# Reshaping a helical minibinder for an Fe-S metabolism associated domain

A phenylalanine on one of the target's helices presents its aromatic ring amid a patch of leucines, isoleucines and valines. That patch belongs to an Fe-S metabolism associated domain-containing protein from a marine metagenome, here paired with a 79-residue minibinder.

Target sequence: MDMARESTGLKENEQTEQNKIYGCTSQAWVVAKLAKDGTYQFRTDSDALIVKGLLNVLERIFNGHSSTEIRSVNGKTVLDSIGLDGSISNQRTNGFASAIQKIQQIAV

Starting binder: LSELIIRIIIALIILLFEELDSSDDEDDAEELLKILDRAIKFLEKNAKGSPSRKRIKKLKRKFRGEKRKFKRFKKRLRQ

Here is the predicted structure of the unmutated complex.
């Protein structure tokens, strides 16, 4: 009965410490595949609905881009646009910033 | 400002509007509105000439509507 709901994100063997996004209180993960044409495909998940939605936005935006394009994103510009310049009390935006950093680290 | 970054911010704004519609906590809604205001203002200043300019204007109009809705919500809680 629950298989369809549990299969919408990452599998349990993909929810590893290596794939984990640190910097938020919710658990969140990202995995990547490099396609033959040099572009990345990301899949994300989280145990918090709001964080899962934010990650799905990021994967849709970054998917189909090369390492150079992904790494050209200025993380400070994104943080400044949403007022996340070091505020710890804003967990939704901290998770967003941490996810961008992780995606860029994966896309070497 | 790169178009990729503009697209990221627009998508975040749309997601945050969805989270705002589902919120029943006054403090959460107020925080979401502050983030939305900052993000839309940043785009208005920094995305001049972008193909996304029409979308940004539409998002600002939606934000003004949500802000009015929140003010009515706050007024009911004080009674």

All structures and binding effects described here were computed, and none was measured.

At the start, L4, I5, I8 and L12 on the binder's first helix covered that phenylalanine, F96, and target residues including I61, F62 and V73. The second helix leaned on target S81, I82 and G83. Each round applied script-chosen swaps to the template, the best design so far. Swapped residues are always the binder's, and their contact partners are the target's.

## Round 1: L4D + E31I + A39I

L4 nestled against target I61, F62, H65 and V73, A39 met I82, and E31 had no regular partner. Predicted binding was much weaker, and the variant could not be placed reliably. Burying aspartate's charge in an oily patch was a likely cost, though not tested alone.

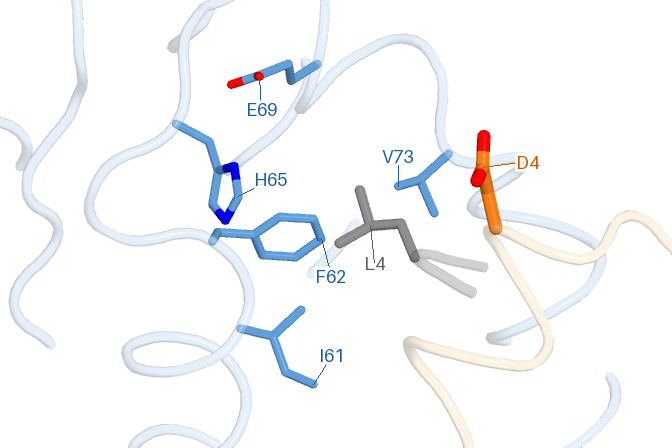
L4D beside target I61, F62, H65 and V73, with the old side chain gray, the new one orange and target residues blue. Throughout, dashed lines are the polar contacts of just the one model drawn; some don't hold up in repeat predictions, and the text doesn't count them.

## Round 2: I5A + D28F + E31G + R38S

I5 touched target V73 and R38 lay against I82 and G83, while D28 and E31 lacked stable contacts. The calculation disfavored this set and left its docking uncertain. Shortening the contacting side chains may have cost useful surface.

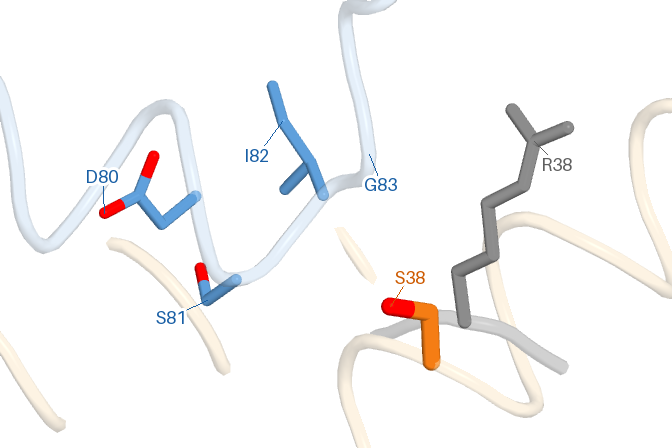
R38S near target S81, I82 and G83.

## Round 3: I5Y + I8R + E19V + F42Q

I8 sat among target I61, F62, V73 and F96. I5 met V73, F42 met S81, and E19 was unengaged. This variant was predicted to bind far worse, with no dependable arrangement. Arginine probably suited the nonpolar surroundings of position 8 poorly.

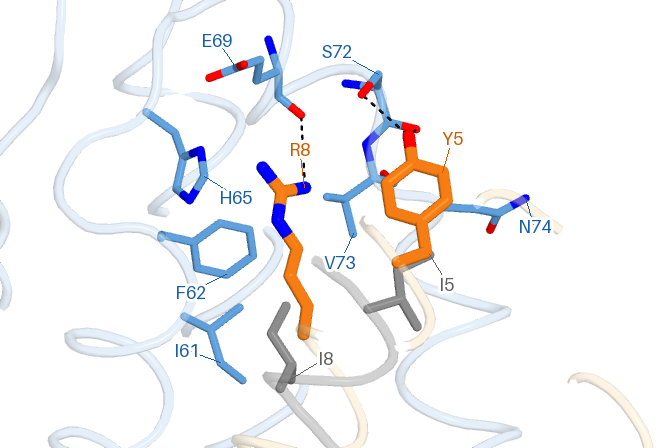
I8R + I5Y beside target I61, F62 and V73.

## Round 4: D28F + E31G + R38S

Of these second-helix residues, only R38 consistently reached the target, at I82 and G83. Predicted binding was reduced and the placement was unclear. The loss in round 2 therefore did not require I5A.

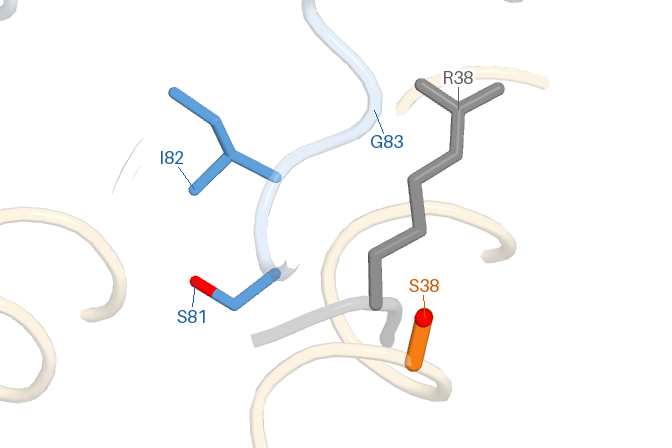
R38S alongside target S81, I82 and G83.

## Round 5: I5L + L15E + E19R + F42T

I5 and F42 rested on target V73 and S81, respectively, while L15 grazed L54 and E19 had no steady partner. Predicted binding was essentially unchanged, so the starting design remained the template.

The binder shifted: L5 added T77, E15 met G53, R19 brushed L49 and I50, and T42 kept S81. Meanwhile, binder I8 lost F96 and L12 lost I82, which may have offset the gains.

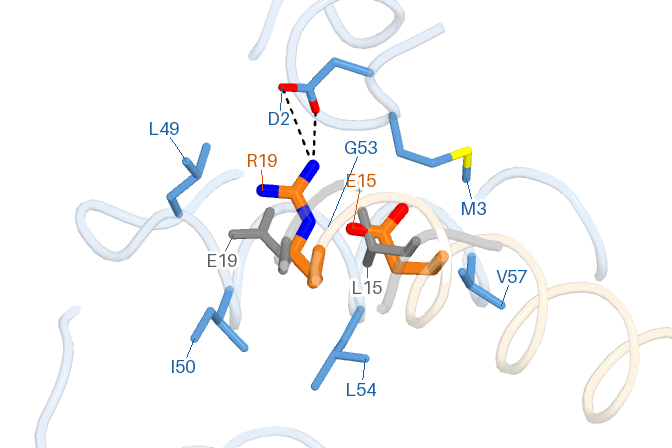
L15E + E19R near target L49, I50, G53 and L54.

## Round 6: I8L + E19M + E31G + I35S

I8 contacted target I61, F62, V73 and F96, and I35 leaned on I82. Neither glutamate had a lasting contact. Predicted binding was stronger, and this became the template.

L8 traded F96 for I100, M19 reached N90 and R92, and both S35 and binder L16 met target L84. G31 stayed unengaged. Leucine's different branching and methionine's flexible reach may have improved the fit, but their contributions could not be separated.

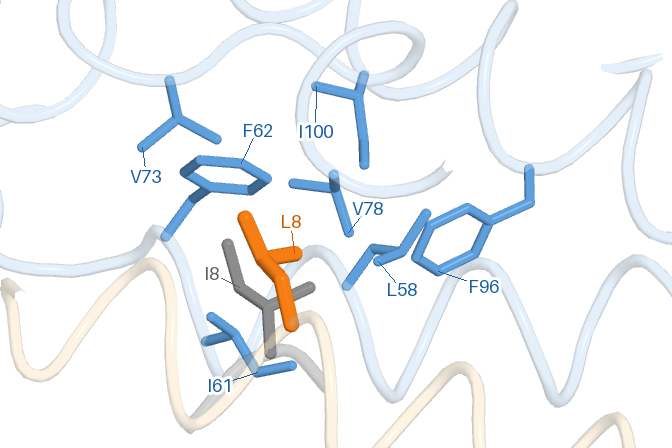
I8L among target I61, F62, V73, F96 and I100.

## Round 7: L16F + A29Q + R38S

L16 touched target L84, R38 now only skimmed I82 and G83, and A29 had no regular partner. The calculation showed no clear preference, and the template stayed.

F16 met I82 and T93, S38 hydrogen-bonded to the S81 backbone, and binder D28 formed a salt bridge with R92. Losses at binder L12 and L15 perhaps cancelled these additions.

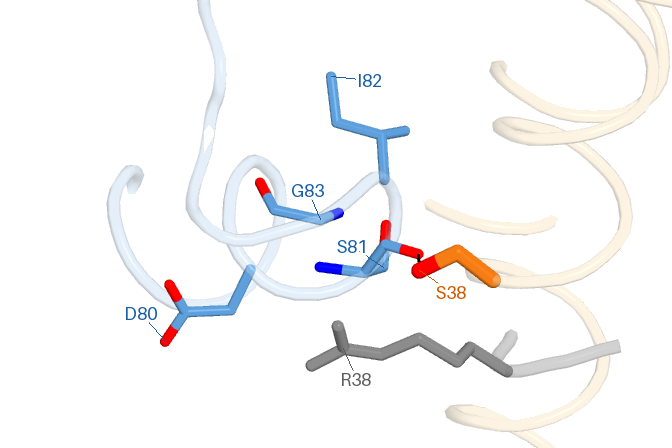
R38S next to target D80, S81, I82 and G83.

## Round 8: L4F + R7Q + L8P

L4 and L8 shared target I61, F62 and V73, while R7 touched I61 and hydrogen-bonded to the R60 backbone. Predicted binding fell sharply, and no credible complex emerged. Proline, which lacks a backbone NH, plausibly disrupted the first helix.

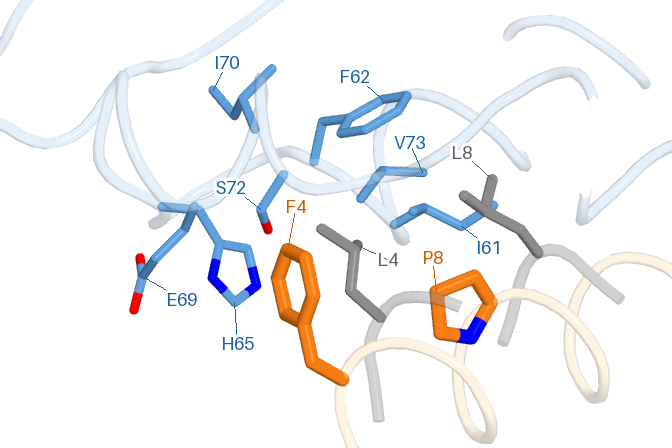
L4F + L8P facing target I61, F62, H65 and V73.

## Round 9: L8V + I9K + L12I + E18D

L8 reached target I61, F62, V73 and I100, and L12 met L79, I82, L84 and F96. I9 brushed V78, S81 and I82, and E18 grazed R92. The variant was predicted to bind worse.

K9 gained a hydrogen bond to S81 and D18 a salt bridge to R92. However, V8 lost I61 and I100, I12 exchanged L79 and L84 for V78, and binder L16, A39 and F42 lost contacts. The polar gains apparently could not repay the lost packing.

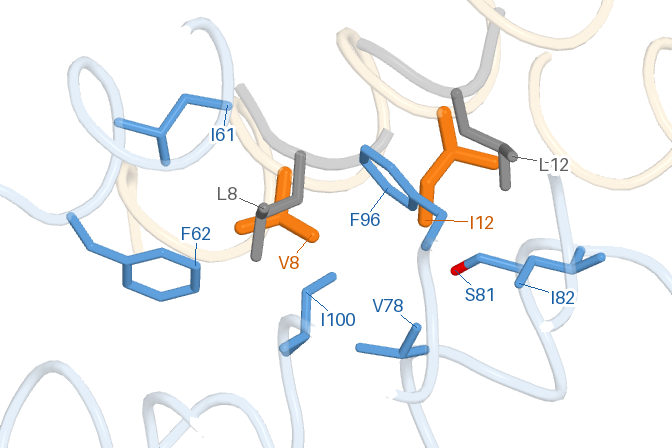
L8V + L12I amid target I61, F62, V78, I82 and F96.

## Round 10: L4G + I9H + L12K + L15P

L4 occupied the patch around target F62, L12 the patch around F96, and L15 met R92 and T93. I9 made only glancing contacts. The calculation strongly disfavored the combination and could not dock it convincingly. Lost bulk, buried charge and a helix-breaking proline were all possible causes.

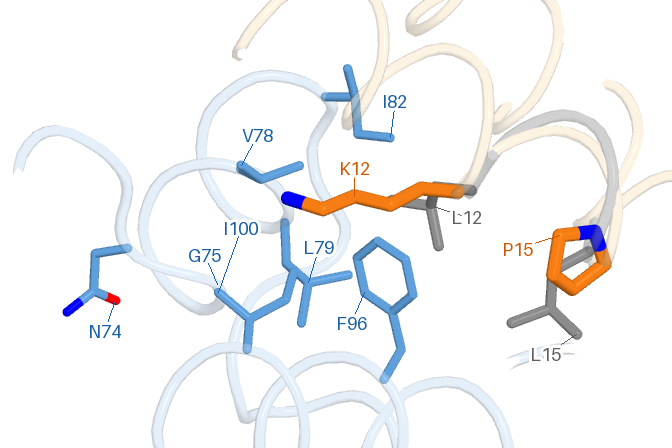
L12K + L15P near target L79, I82 and F96, with the variant laid onto the earlier design's pose.

## Round 11: I9H + S35W + R38M + F42T

S35 rested against target L84 and F42 against S81, while I9 and R38 lightly touched the stretch around I82. Predicted binding was much reduced, with the geometry unresolved. Tryptophan may have been too large for a position that had accommodated isoleucine and serine.

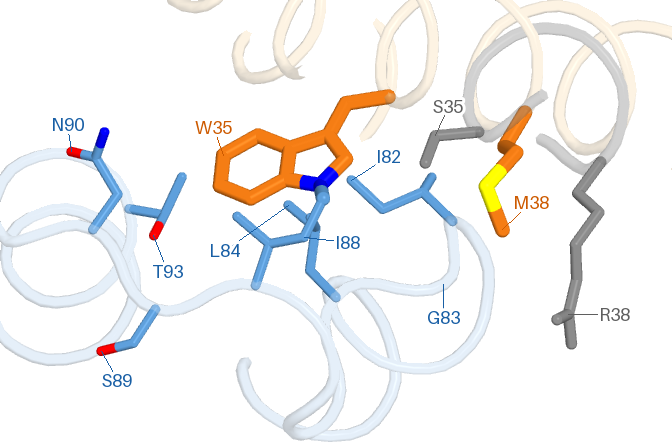
S35W + R38M by target I82, G83 and L84.

## Round 12: R7E + I9L + L12Q

R7 engaged target R60 and I61, I9 skirted V78, S81 and I82, and L12 sat in the nonpolar cluster around F96. Weaker binding was predicted, without a trustworthy placement. Glutamine may have been too polar for that cluster, although the charge reversal at position 7 could also have mattered.

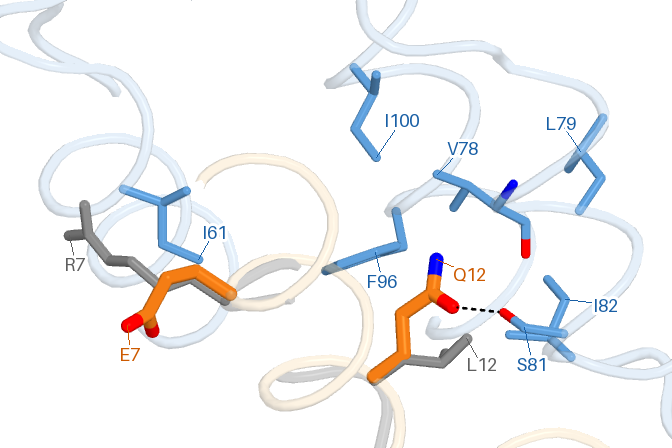
L12Q + R7E near target I61, L79, I82 and F96.

## Round 13: L4M + L8K + S22K

L4 and L8 covered target I61, F62 and V73, and S22 just reached R92. The design was heavily disfavored by the calculation and found no settled orientation. As in round 3, a positive charge at position 8 was the chief suspect.

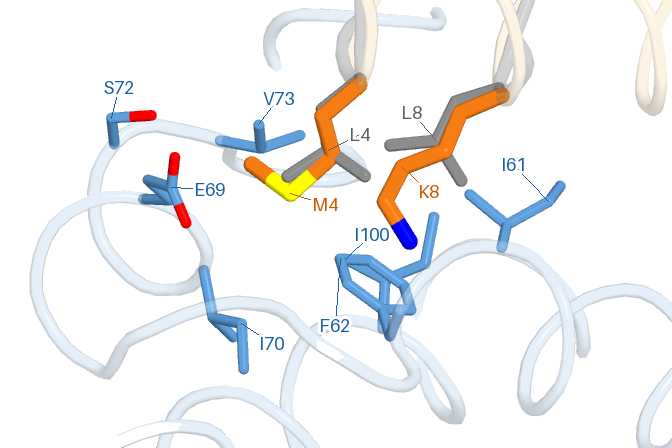
L8K + L4M beside target I61, F62 and V73, with the variant superimposed on the earlier design's pose.

## Round 14: R7Y + L8I + F42R

R7 bonded to the target's R60 backbone, L8 lay in the patch around I61, and F42 covered S81. Predicted binding was far weaker, leaving no reliable contacts to explain why. Isoleucine had occupied position 8 in the starting interface, so its return alone was not an obvious explanation.

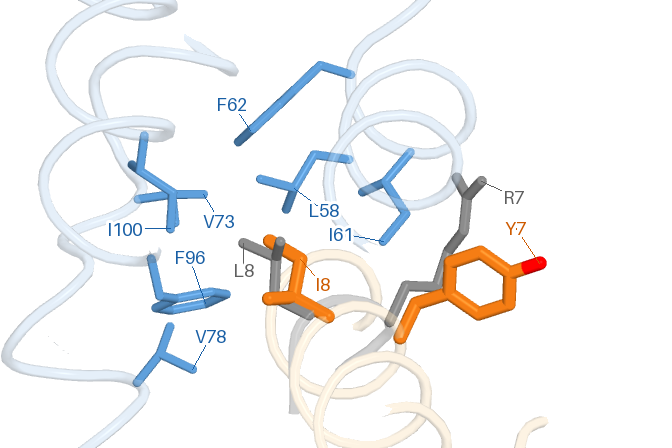
L8I + R7Y near target L58, I61, F62 and V73.

## Round 15: L15E + E18R + R38S

L15 lay against target R92 and T93, E18 brushed R92, and R38 skimmed I82 and G83. Predicted binding was greatly improved, and these swaps joined the template.

The binder repositioned. E15 met G53 and V57, R18 had no steady partner, and S38 hydrogen-bonded to the S81 and G83 backbones. Binder L8 left F62 and V73 for L58, I9 settled against S81, and A11 gained I61 as R7 lost it. L15E and R38S had each appeared earlier without a net gain, so the benefit probably depended on the combination and the new seating.

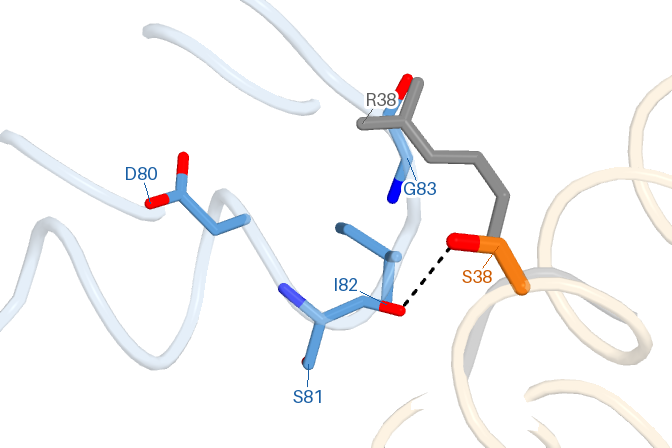
R38S near target S81, I82 and G83, with the old binder laid onto the new pose.

## Round 16: L1S + L8R + E15Q

L1 grazed target T77, L8 now sat among L58, I61 and V78, and E15 touched G53 and V57. Much worse binding was predicted, and the binder's location became uncertain. Position 8 again seemed unable to accept a charge.

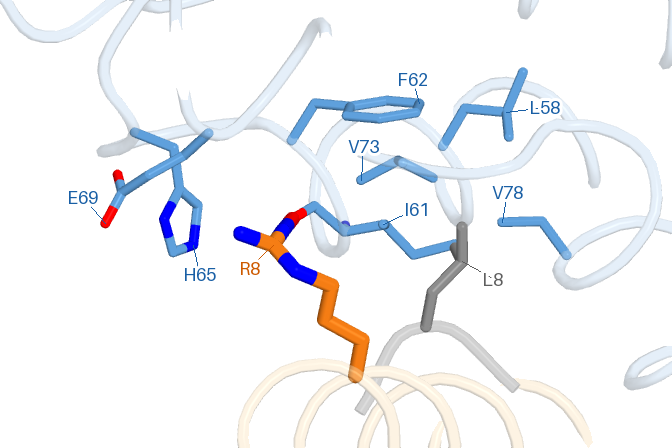
L8R amid target L58, I61 and V78.

## Round 17: L1P + I5A + I14E + D28F

L1, in the binder's opening loop, brushed target T77, and I5 touched V73. Neither I14 nor D28 had a consistent partner. The calculation favored this variant, making it the template.

F28 reached I50 and A5 retained V73, while P1 and E14 made no lasting contact. Binder S2 hydrogen-bonded to S72, S35 bonded to the I82 backbone, and I9 gained V78. The added aromatic contact may have helped, as might a closer approach allowed by alanine.

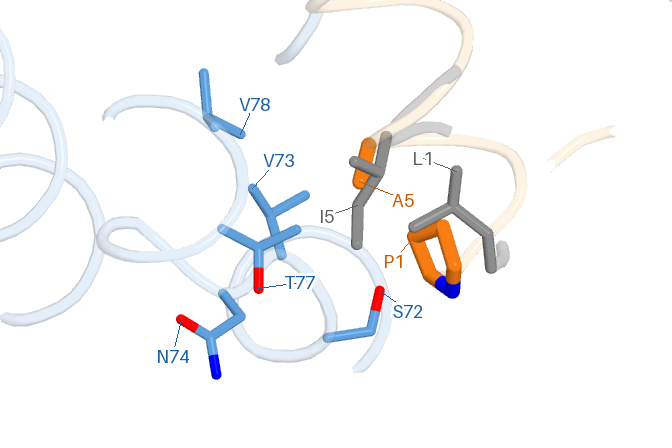
I5A + L1P beside target S72, V73 and T77.

## What this target wants from a binder

The round 17 design was the best overall, with a confidently modelled interface and far stronger predicted binding than the start. It carried the swaps from rounds 6, 15 and 17. These included every swap from the disfavored round 2, a reminder that context matters.

Final binder: PSELAIRLIIALIEELFRMLDSSDDEDFAEGLLKSLDSAIKFLEKNAKGSPSRKRIKKLKRKFRGEKRKFKRFKKRLRQ

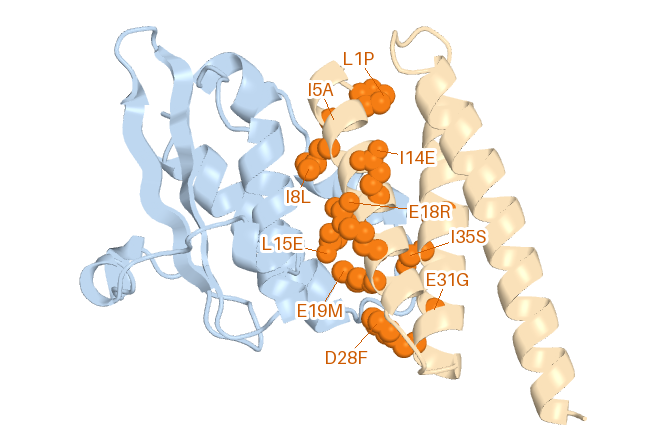
The final complex, with the target pale blue, the binder pale orange and side chains that differ from the start as orange spheres.

The predictions favored a nonpolar stripe on the binder's first helix: L4 against target I61, F62 and V73, L8 against L58, I61 and V78, and L12 against F96. Small A5 and A11 and the larger I9 flanked those leucines. Farther along, binder E15 lay by G53 and V57, while hydrophobic M19 and the second helix's F28 covered I50.

Opposite target S81 and I82, the favored design placed serines at binder positions 35 and 38, small enough to approach and hydrogen-bond to the backbone. Binder A39 added a backbone hydrogen bond to S81, and aromatic F42 covered T77 and S81.

The calculation disfavored sets that put charged or polar side chains at binder positions 4, 8 or 12, proline within the first helix, or tryptophan at 35. Since swaps always came in groups, these preferences remain inferences, with the most consistent support for keeping position 8 nonpolar.